The binder, a nanobody, covers a surface made of strands, a short helical stretch and the C-terminal tail. That surface belongs to the sulfur carrier subunit of molybdopterin synthase from Actinomycetes.

Target sequence: MEPVRVRLFAAAREAAGTSETTAEVATLGDLLDDLMRRYEDLGPVLTRCSVLLDGTRTTDRATVIPAGGTVDVLPPFAGG

Starting nanobody: QVQLVESGGGSVQAGGSLRLSCAASGRTEDIKFMAWFRQAPGKERENVAVILLDTGATYYAESVKGRFTISRDNAKNTVYLQMNSLKPEDTAVYYCAAYTEDSYSSSDDDFFGYWGQGTQVTVSS

Folding the sequences together gives this model.
């Protein structure tokens, strides 16, 4: 089973201390929980980030992440 | 270092279209994503669109979804903003921005380390 690839940018990269990591998770919610457990400073940052799953913005914690999928954690975008 | 130069701004009637260009030069291989921002008089600068250069993934502010399209030509190190169905509310200075991993700092609210000079877009009713 290929792990999920996670790429971290800007504040998320700084909070985690790395630009990328991997996780063996099935859903977006499990990924976010896994990242917060592994990176103490990432939790507050993640609440503001835009998260893309294979290039598509994804907010539903129940969303299934395909094996070998890529999740990009981007800085918050101004919006309404 | 990276330099960004915007072009394509101008005046147009409501309902019209404009295409903005942002040419990147310098160490362009270090750029991970680029974005368009805009700042109307008396307002804070806001993100309009983002594109990840390696995958082509895009993100848009709700106020421009369906009307604006960000795109890229990696061979020319250029991103574009196609603006359709323009409204007077779109009047602003539009800025191109680029993110590289080496230019970001948590003490700097500017997530994008490199910015263009801005190009004016004016939409009259």
């Amino acid at each position: 089973m290929e792990p999920v690839r996670v790429r971290l940018f800007a504040a998320a990269r700084e909070a985690a201390g790395t630009s990328e990591t991997t996780a063996e998770v099935a859903t977006l919610g499990d990924l976010l929980d896994d990242l917060m457990r592994r990176y103490e400073d990432l939790g507050p940052v993640l609440t503001r980030c835009s998260v893309l799953l294979d290039g598509t913005r994804t907010t539903d914690r129940a969303t299934v992440i395909p094996a070998g999928g890529t999740v990009d954690v981007l800085p918050p975008f101004a919006g309404g | 270092q990276v330099q960004l130069v915007e072009s394509g701004g101008g005046s147009v009637q409501a309902g019209g279209s404009l295409r903005l260009s942002c040419a990147a030069s310098g160490r362009t291989e270090d750029i991970k994503f680029m974005a368009w921002f805009r700042q109307a008089p008396g307002k804070e600068r806001e993100n309009v669109a983002v594109i990840l250069l390696d995958t082509g993934a895009t993100y848009y502010a709700e106020s421009v979804k369906g009307r604006f399209t960000i795109s890229r030509d990696n061979a020319k190190n250029t991103v574009y903003l196609q603006m359709n169905s323009l409204k007077p509310e779109d009047t602003a200075v539009y800025y191109c921005a680029a993110y590289t991993e080496d230019s970001y700092s948590s003490s700097d609210d500017d997530f994008f380390g490199y910015w263009g000079q801005g190009t004016q877009v004016t939409v009259s009713s």

Every structure and outcome here is a prediction, with no measured affinity behind it. Residues are numbered sequentially along each chain, not by an antibody scheme. Mutations are always in the binder, and each step is compared with the working design, the best one so far.

## Step 1

Q: CDR2's Leu52 packs against target Leu52, Asp72 and Leu74, and CDR3's Phe111 against target Pro75 and Pro76. What follows from Leu52 to Ile with Phe111 to Tyr?

A: Predicted binding is essentially unchanged, so the starting design stays. Ile52 keeps only target Leu74, while Tyr111 holds both prolines and adds target Ala10. Both swaps probably preserve enough size and character to fit.

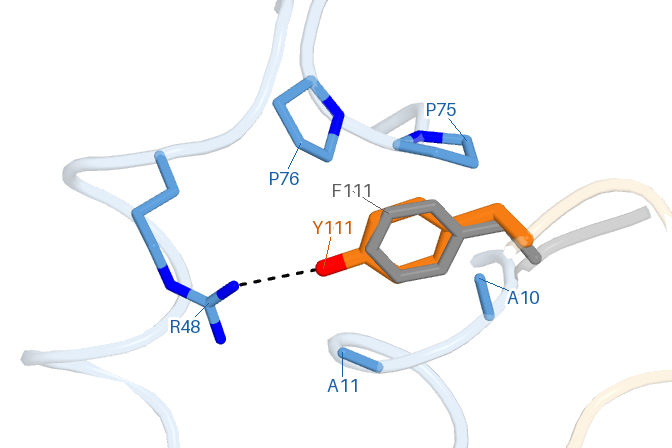
Phe111 to Tyr near target Ala10, Pro75 and Pro76, with the old side chain gray, the new one orange and target residues blue. Here and below, any dashes link polar atoms that lie close in one sampled model; some don't hold up in repeat predictions, and the text doesn't count them.

## Step 2

Q: CDR3's Glu101 rests on target Arg13 and hydrogen-bonds to it through the backbone. How does Glu101 to Lys fare alongside Leu52 to Pro?

A: Predicted affinity decreases sharply, and no reliable binding position emerges. Proline may distort CDR2, or lysine may repel the arginine.

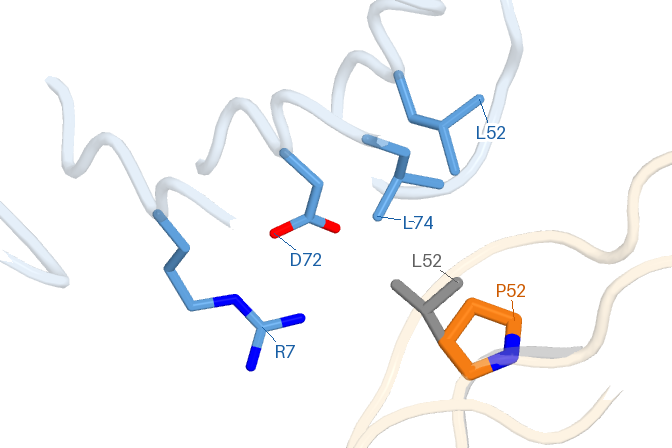
Leu52 to Pro, overlaid on the earlier pose, near target Leu52, Asp72 and Leu74.

## Step 3

Q: CDR2's Tyr59 touches target Arg57 and Phe77. In CDR3, Tyr99 touches target Phe9 and Ala10, and Tyr104 target Ala10, Ala11 and Glu14. What about Tyr59 to Trp, Tyr99 to Arg and Tyr104 to Asp?

A: This is a far poorer predicted binder, with an uncertain placement. Two aromatic rings give way to charges beside largely nonpolar residues, a plausible cost, though no mutation can be singled out.

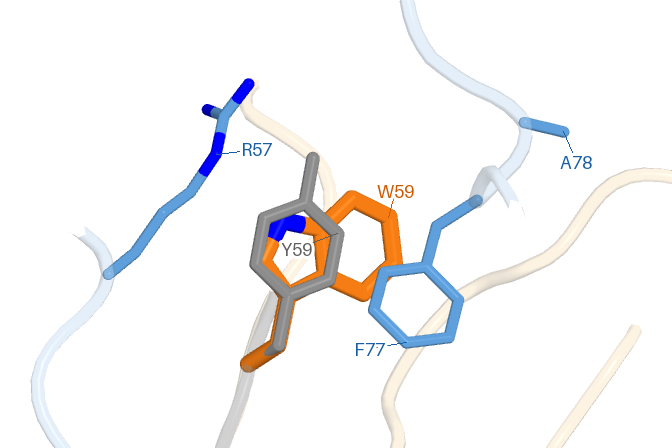
Tyr59 to Trp, overlaid on the earlier pose, near target Arg57 and Phe77.

## Step 4

Q: Binder Leu52 lies against a target strand, while CDR3's Ser105 has no lasting contact. What do Leu52 to Tyr and Ser105 to Phe do?

A: They are predicted to weaken binding greatly, and the complex cannot be modelled confidently. A ring may be too bulky at position 52, although Phe105 could also contribute.

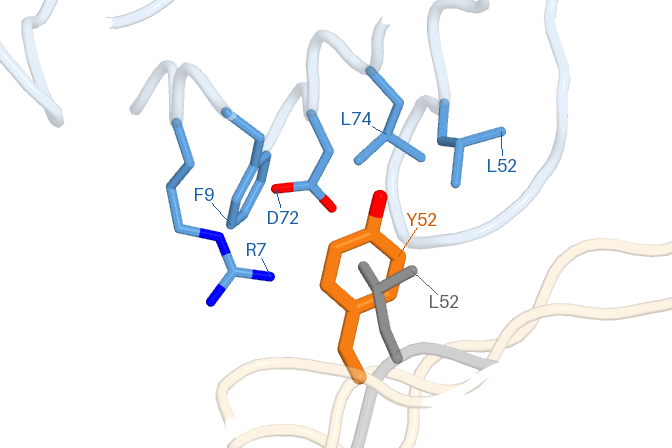
Leu52 to Tyr near target Leu52, Asp72 and Leu74.

## Step 5

Q: Tyr104 leans on target Ala10, Ala11 and Glu14. What is the effect of Tyr104 to Phe?

A: Predicted affinity holds about steady, and the mutation is not kept. Phe104 touches the same residues, suggesting that the hydroxyl adds little.

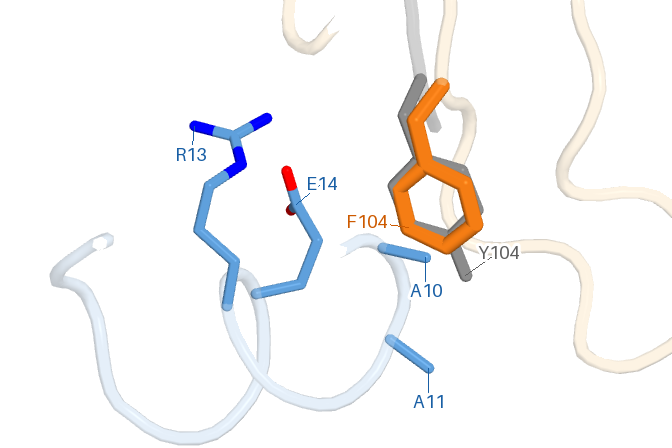
Tyr104 to Phe near target Ala10, Ala11 and Glu14.

## Step 6

Q: Tyr59 meets target Arg57 and Phe77, and Phe111 the target's two tail prolines. How do Tyr59 to Gln and Phe111 to Tyr perform?

A: Predicted binding is improved, and both enter the working design. Gln59 touches target Leu52, and Tyr111 adds a hydrogen bond to target Arg48. Binder Phe33 now reaches target Phe77, and binder Asn47 bonds to the backbone of target Ala78. The slimmer glutamine may let the tail settle differently, but its share is not isolated.

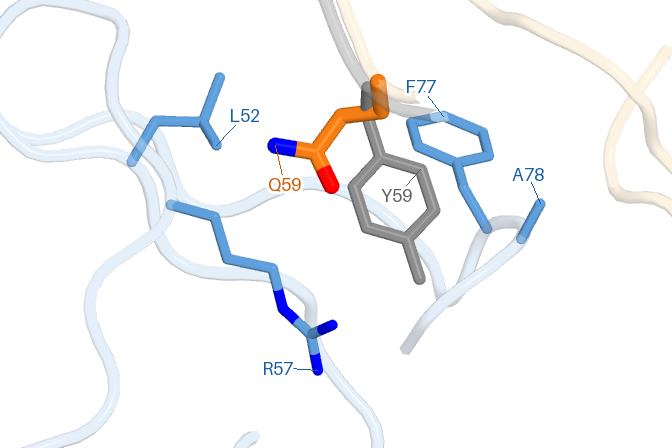
Tyr59 to Gln near target Leu52, Arg57 and Phe77.

## Step 7

Q: CDR1's Phe33 contacts target Phe9, Leu74, Pro75 and Phe77. In CDR2, Leu52 now touches target Leu74, and Thr55 grazes target Arg7. What comes of Phe33 to Leu, Leu52 to Ile and Thr55 to Ile?

A: The trio outperforms in silico and is carried forward. The binder shifts, with Leu33 on target Phe9 and Leu74, Ile52 on target Asp72 and Leu74, and Ile55 making only light contacts. Compact aliphatic groups may sit better against these strands, though the credit belongs to the set.

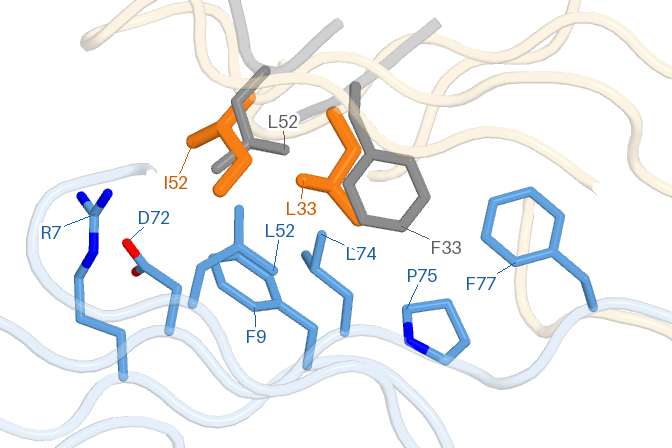
Phe33 to Leu and Leu52 to Ile near target Phe9, Asp72 and Leu74.

## Step 8

Q: CDR1's Lys32 now only brushes target Phe9. What happens with Lys32 to Gln?

A: Predicted affinity increases, and Gln32 joins the working design. It packs against target Phe9, and as the binder shifts again, its Gln59 hydrogen-bonds to target Ser50 and the backbone of target Pro75. A neutral amide is probably easier than a charge to settle beside that ring.

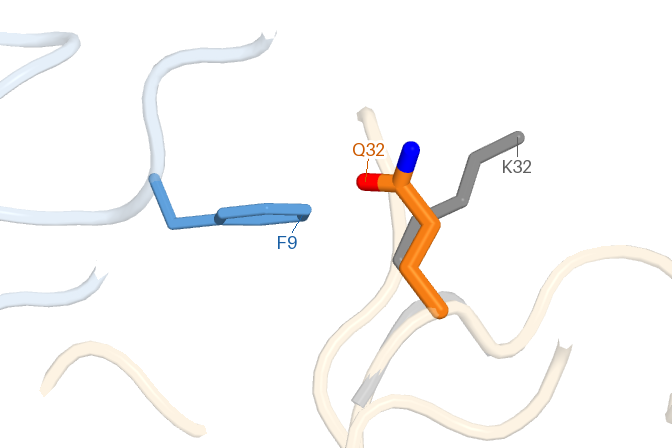
Lys32 to Gln beside target Phe9.

## Step 9

Q: Gln59 makes those two hydrogen bonds and touches target Leu74, while CDR3's Ser106 has no steady partner. What about Gln59 to Tyr with Ser106 to Thr?

A: Predicted binding is reduced, so neither is kept. Tyr59 returns to target Arg57 and Phe77, and Thr106 skims target Glu14. Losing the glutamine's hydrogen bonds is the likelier cause.

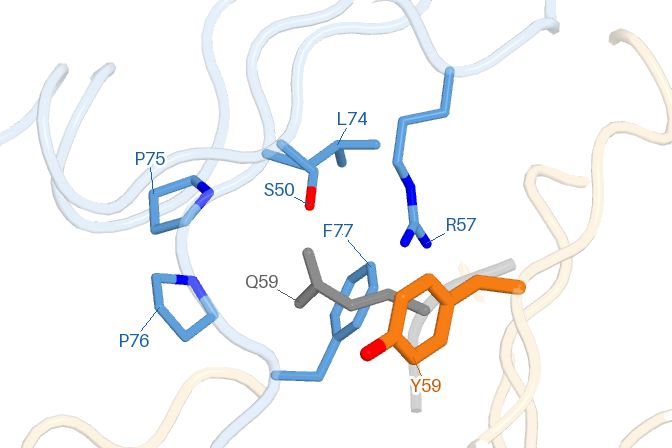
Gln59 to Tyr near target Ser50, Arg57, Pro75 and Phe77.

## Step 10

Q: Ile52 sits against target Phe9, Asp72 and Leu74. How does Ile52 to Trp fare?

A: It underperforms badly in silico. Trp52 touches target Leu52 and Leu74 and hydrogen-bonds to target Asp72, but binder Leu33 and Gln59 both lose target Leu74, and Gln59 its bond to target Ser50. The large ring seems to displace its neighbours.

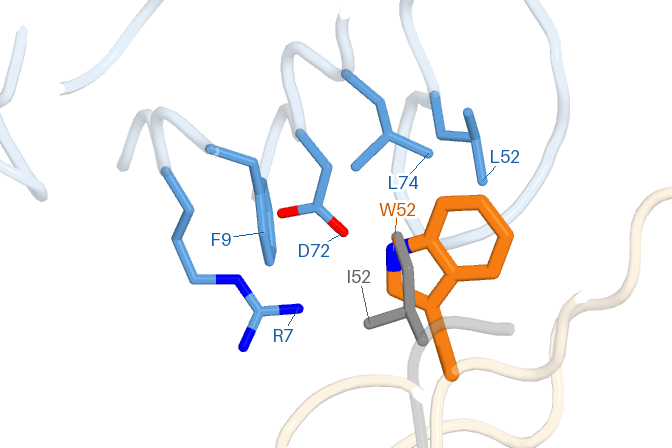
Ile52 to Trp near target Leu52, Asp72 and Leu74.

## Step 11

Q: CDR2's Val50 packs against target Phe77, Ile55 grazes target Arg7, Gly55 and Asp72, and CDR3's Asp110 has no steady contact. What follows from Val50 to Met, Ile55 to His and Asp110 to Leu?

A: Predicted binding is greatly reduced. Met50 keeps target Phe77, His55 hydrogen-bonds to target Arg7, and Leu110 finds no partner. Binder Gln59 loses target Leu74 and Pro75, perhaps crowded by the longer methionine, though the three effects cannot be separated.

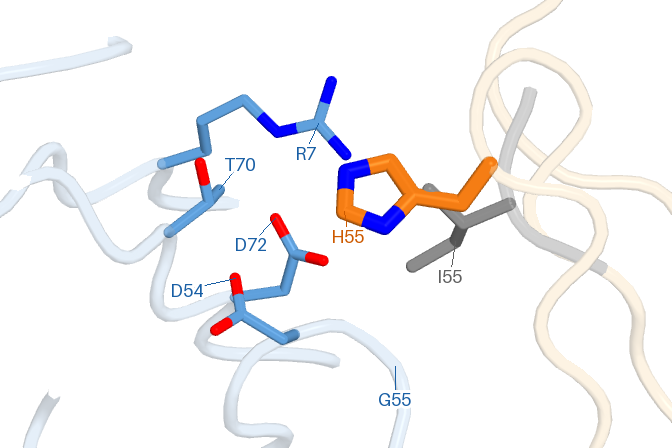
Ile55 to His near target Arg7, Gly55 and Asp72.

## Step 12

Q: CDR2's Ala57 touches target Gly55, whereas Ser106 and Asp110 lack stable contacts. What do Ala57 to Leu, Ser106 to Thr and Asp110 to Ser do?

A: They are predicted to weaken binding substantially. Leu57 adds target Leu52, Thr106 meets target Glu14, and Ser110 brushes target Phe77, while binder Ile52 loses target Asp72. Leucine may wedge CDR2 away, or Asp110 may support CDR3's shape; the contacts do not settle it.

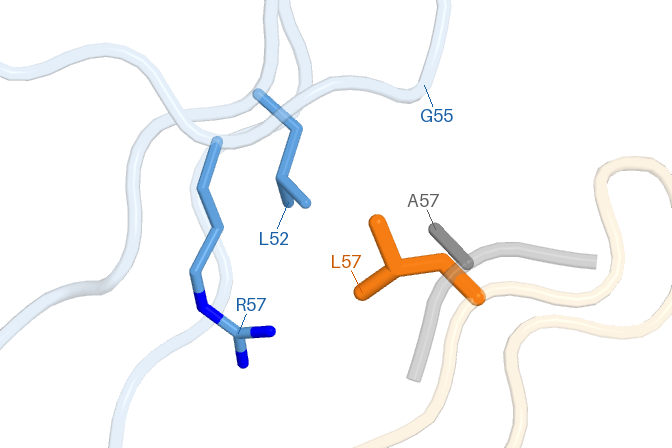
Ala57 to Leu near target Leu52 and Gly55.

## Step 13

Q: Tyr99 packs against target Phe9 and Ala10 and hydrogen-bonds to the latter's backbone; Tyr104 now touches target Arg13. How do Tyr99 to Phe and Tyr104 to Trp compare?

A: The pair gives a poorer predicted binder. Phe99 touches target Ala10 and Arg13 but loses target Phe9 and the hydrogen bond, and Trp104 hardly reaches target Arg13. The missing hydroxyl at position 99 is a plausible cause.

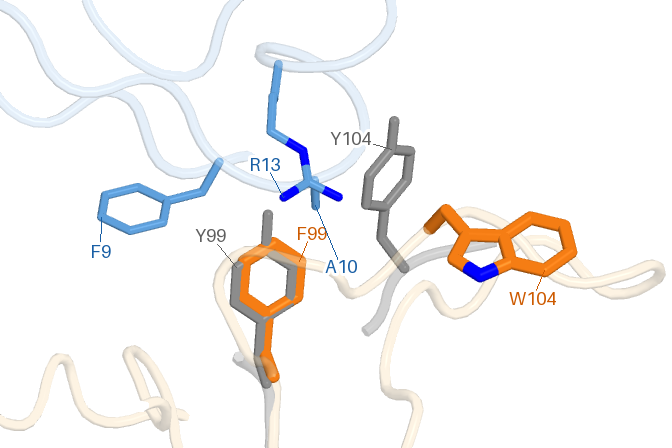
Tyr99 to Phe and Tyr104 to Trp near target Phe9, Ala10 and Arg13.

## Step 14

Q: Ala57 rests on target Gly55, and CDR3's Asp102 has no regular partner. What comes of Ala57 to Gly with Asp102 to Tyr?

A: The pair is predicted to strengthen binding and is carried forward. Gly57 lightly touches target Leu52 and Gly55, and Tyr102 makes no steady contact. Binder Ile55 gains target Asp54 and Thr70, and framework Arg45 reaches target Gly79. Losing a methyl may let CDR2 approach more closely, although Tyr102 could help indirectly.

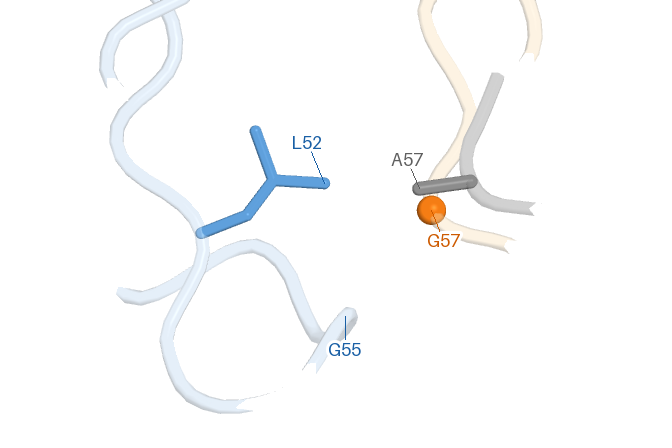
Ala57 to Gly near target Leu52 and Gly55.

## Step 15

Q: CDR2's Asp54 forms a salt bridge with target Arg7, and CDR3's Ser103 a backbone hydrogen bond to target Arg13. What about Asp54 to Glu with Ser103 to Ala?

A: Predicted binding is about the same, and the working design stands. Glu54 pairs with both target Arg5 and Arg7, while Ala103 loses contact. The effects may cancel, or both may be minor.

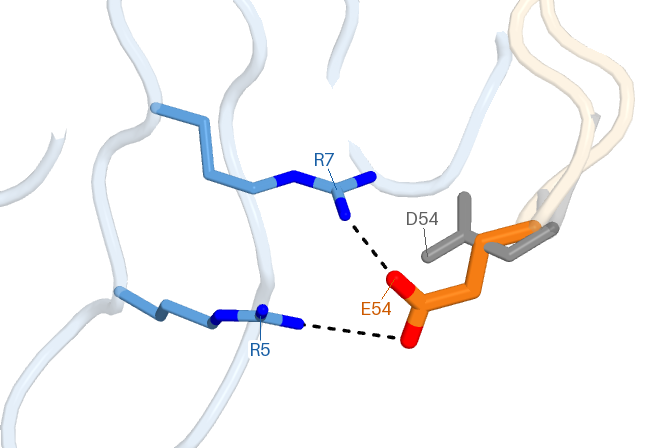
Asp54 to Glu near target Arg5 and Arg7.

## Step 16

Q: CDR3's Asp109 just reaches target Ala78. What is the effect of Asp109 to Glu?

A: Predicted affinity hardly moves, so aspartate stays. Glu109 makes the same faint contact, and at this edge the extra length probably matters little.

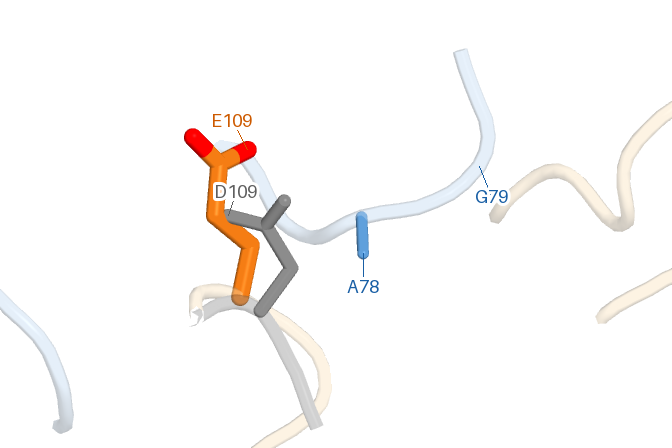
Asp109 to Glu near target Ala78 and Gly79.

## Step 17

Q: Ile52 contacts target Asp72 and Leu74, and Gly57 skims target Leu52 and Gly55. How do Ile52 to Trp and Gly57 to Leu perform?

A: Predicted affinity decreases steeply, leaving no trustworthy pose. Trp52 was already costly alone, and leucine probably adds to the crowding.

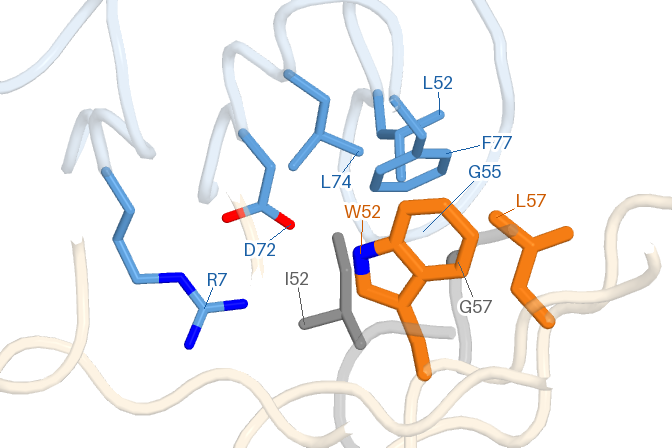
Ile52 to Trp and Gly57 to Leu near target Leu52, Gly55, Asp72 and Leu74.

## Step 18

Q: Tyr99 packs against target Phe9 and Ala10 and hydrogen-bonds to target Ala10 and Arg13. Tyr111 spans target Ala10, Ala11, Glu14 and Phe77, bonding to the glutamate. What follows from Tyr99 to Trp and Tyr111 to Asn?

A: The variant underperforms by a wide margin in silico. Trp99 keeps only target Phe9, and Asn111 merely brushes target Gly80. Together they give up much of CDR3's hold on the helical stretch, which likely explains the loss.

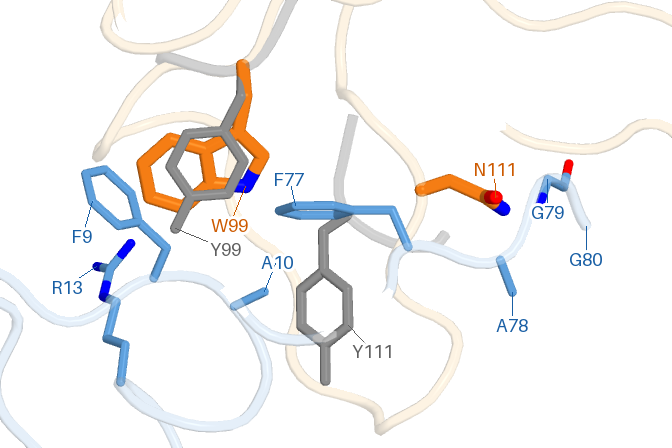
Tyr99 to Trp and Tyr111 to Asn near target Phe9, Ala10, Arg13 and Gly80.

## What this target wants

The best design is that of step 14, a far better predicted binder than the start, with a confidently modelled interface. It carries Lys32 to Gln, Phe33 to Leu, Leu52 to Ile, Thr55 to Ile, Ala57 to Gly, Tyr59 to Gln, Asp102 to Tyr and Phe111 to Tyr.

Final sequence: QVQLVESGGGSVQAGGSLRLSCAASGRTEDIQLMAWFRQAPGKERENVAVIILDIGGTQYAESVKGRFTISRDNAKNTVYLQMNSLKPEDTAVYYCAAYTEYSYSSSDDDYFGYWGQGTQVTVSS

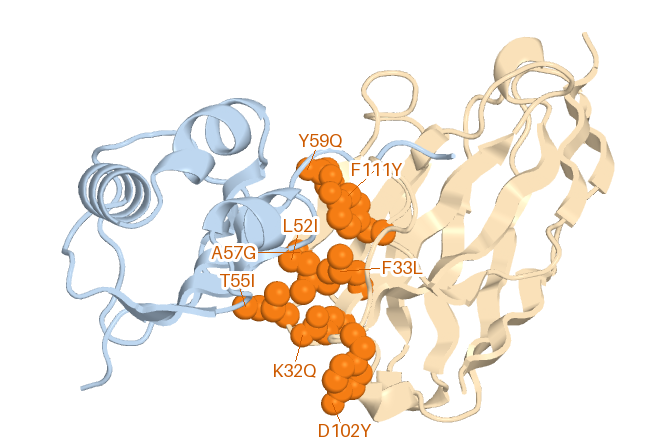
The final complex, with the target pale blue, the binder pale orange and side chains that differ from the start as orange spheres.

Over target Phe9 and Leu74, the predictions favor neutral, moderately sized side chains: Gln32, Leu33 and Ile52. Elsewhere in CDR2, they favor aliphatic Ile55, a minimal residue at 57, and Gln59 to hydrogen-bond with target Ser50 and Pro75. Either acid at 54 can pair with target Arg7.

Against target Ala10 to Glu14, they favor tyrosines at 99 and 111, which supply both packing and hydrogen bonds. The target's tail is held at Phe77 by binder Asn47, Val50, Tyr111 and Phe112, and at Gly79 by binder Phe37 and Arg45.

The clearest thing to avoid is a large ring at 52. Bulk at 57, aromatics at 59 and replacements for Tyr99 or Asp110 also look unfavorable, though each was tried only alongside other mutations.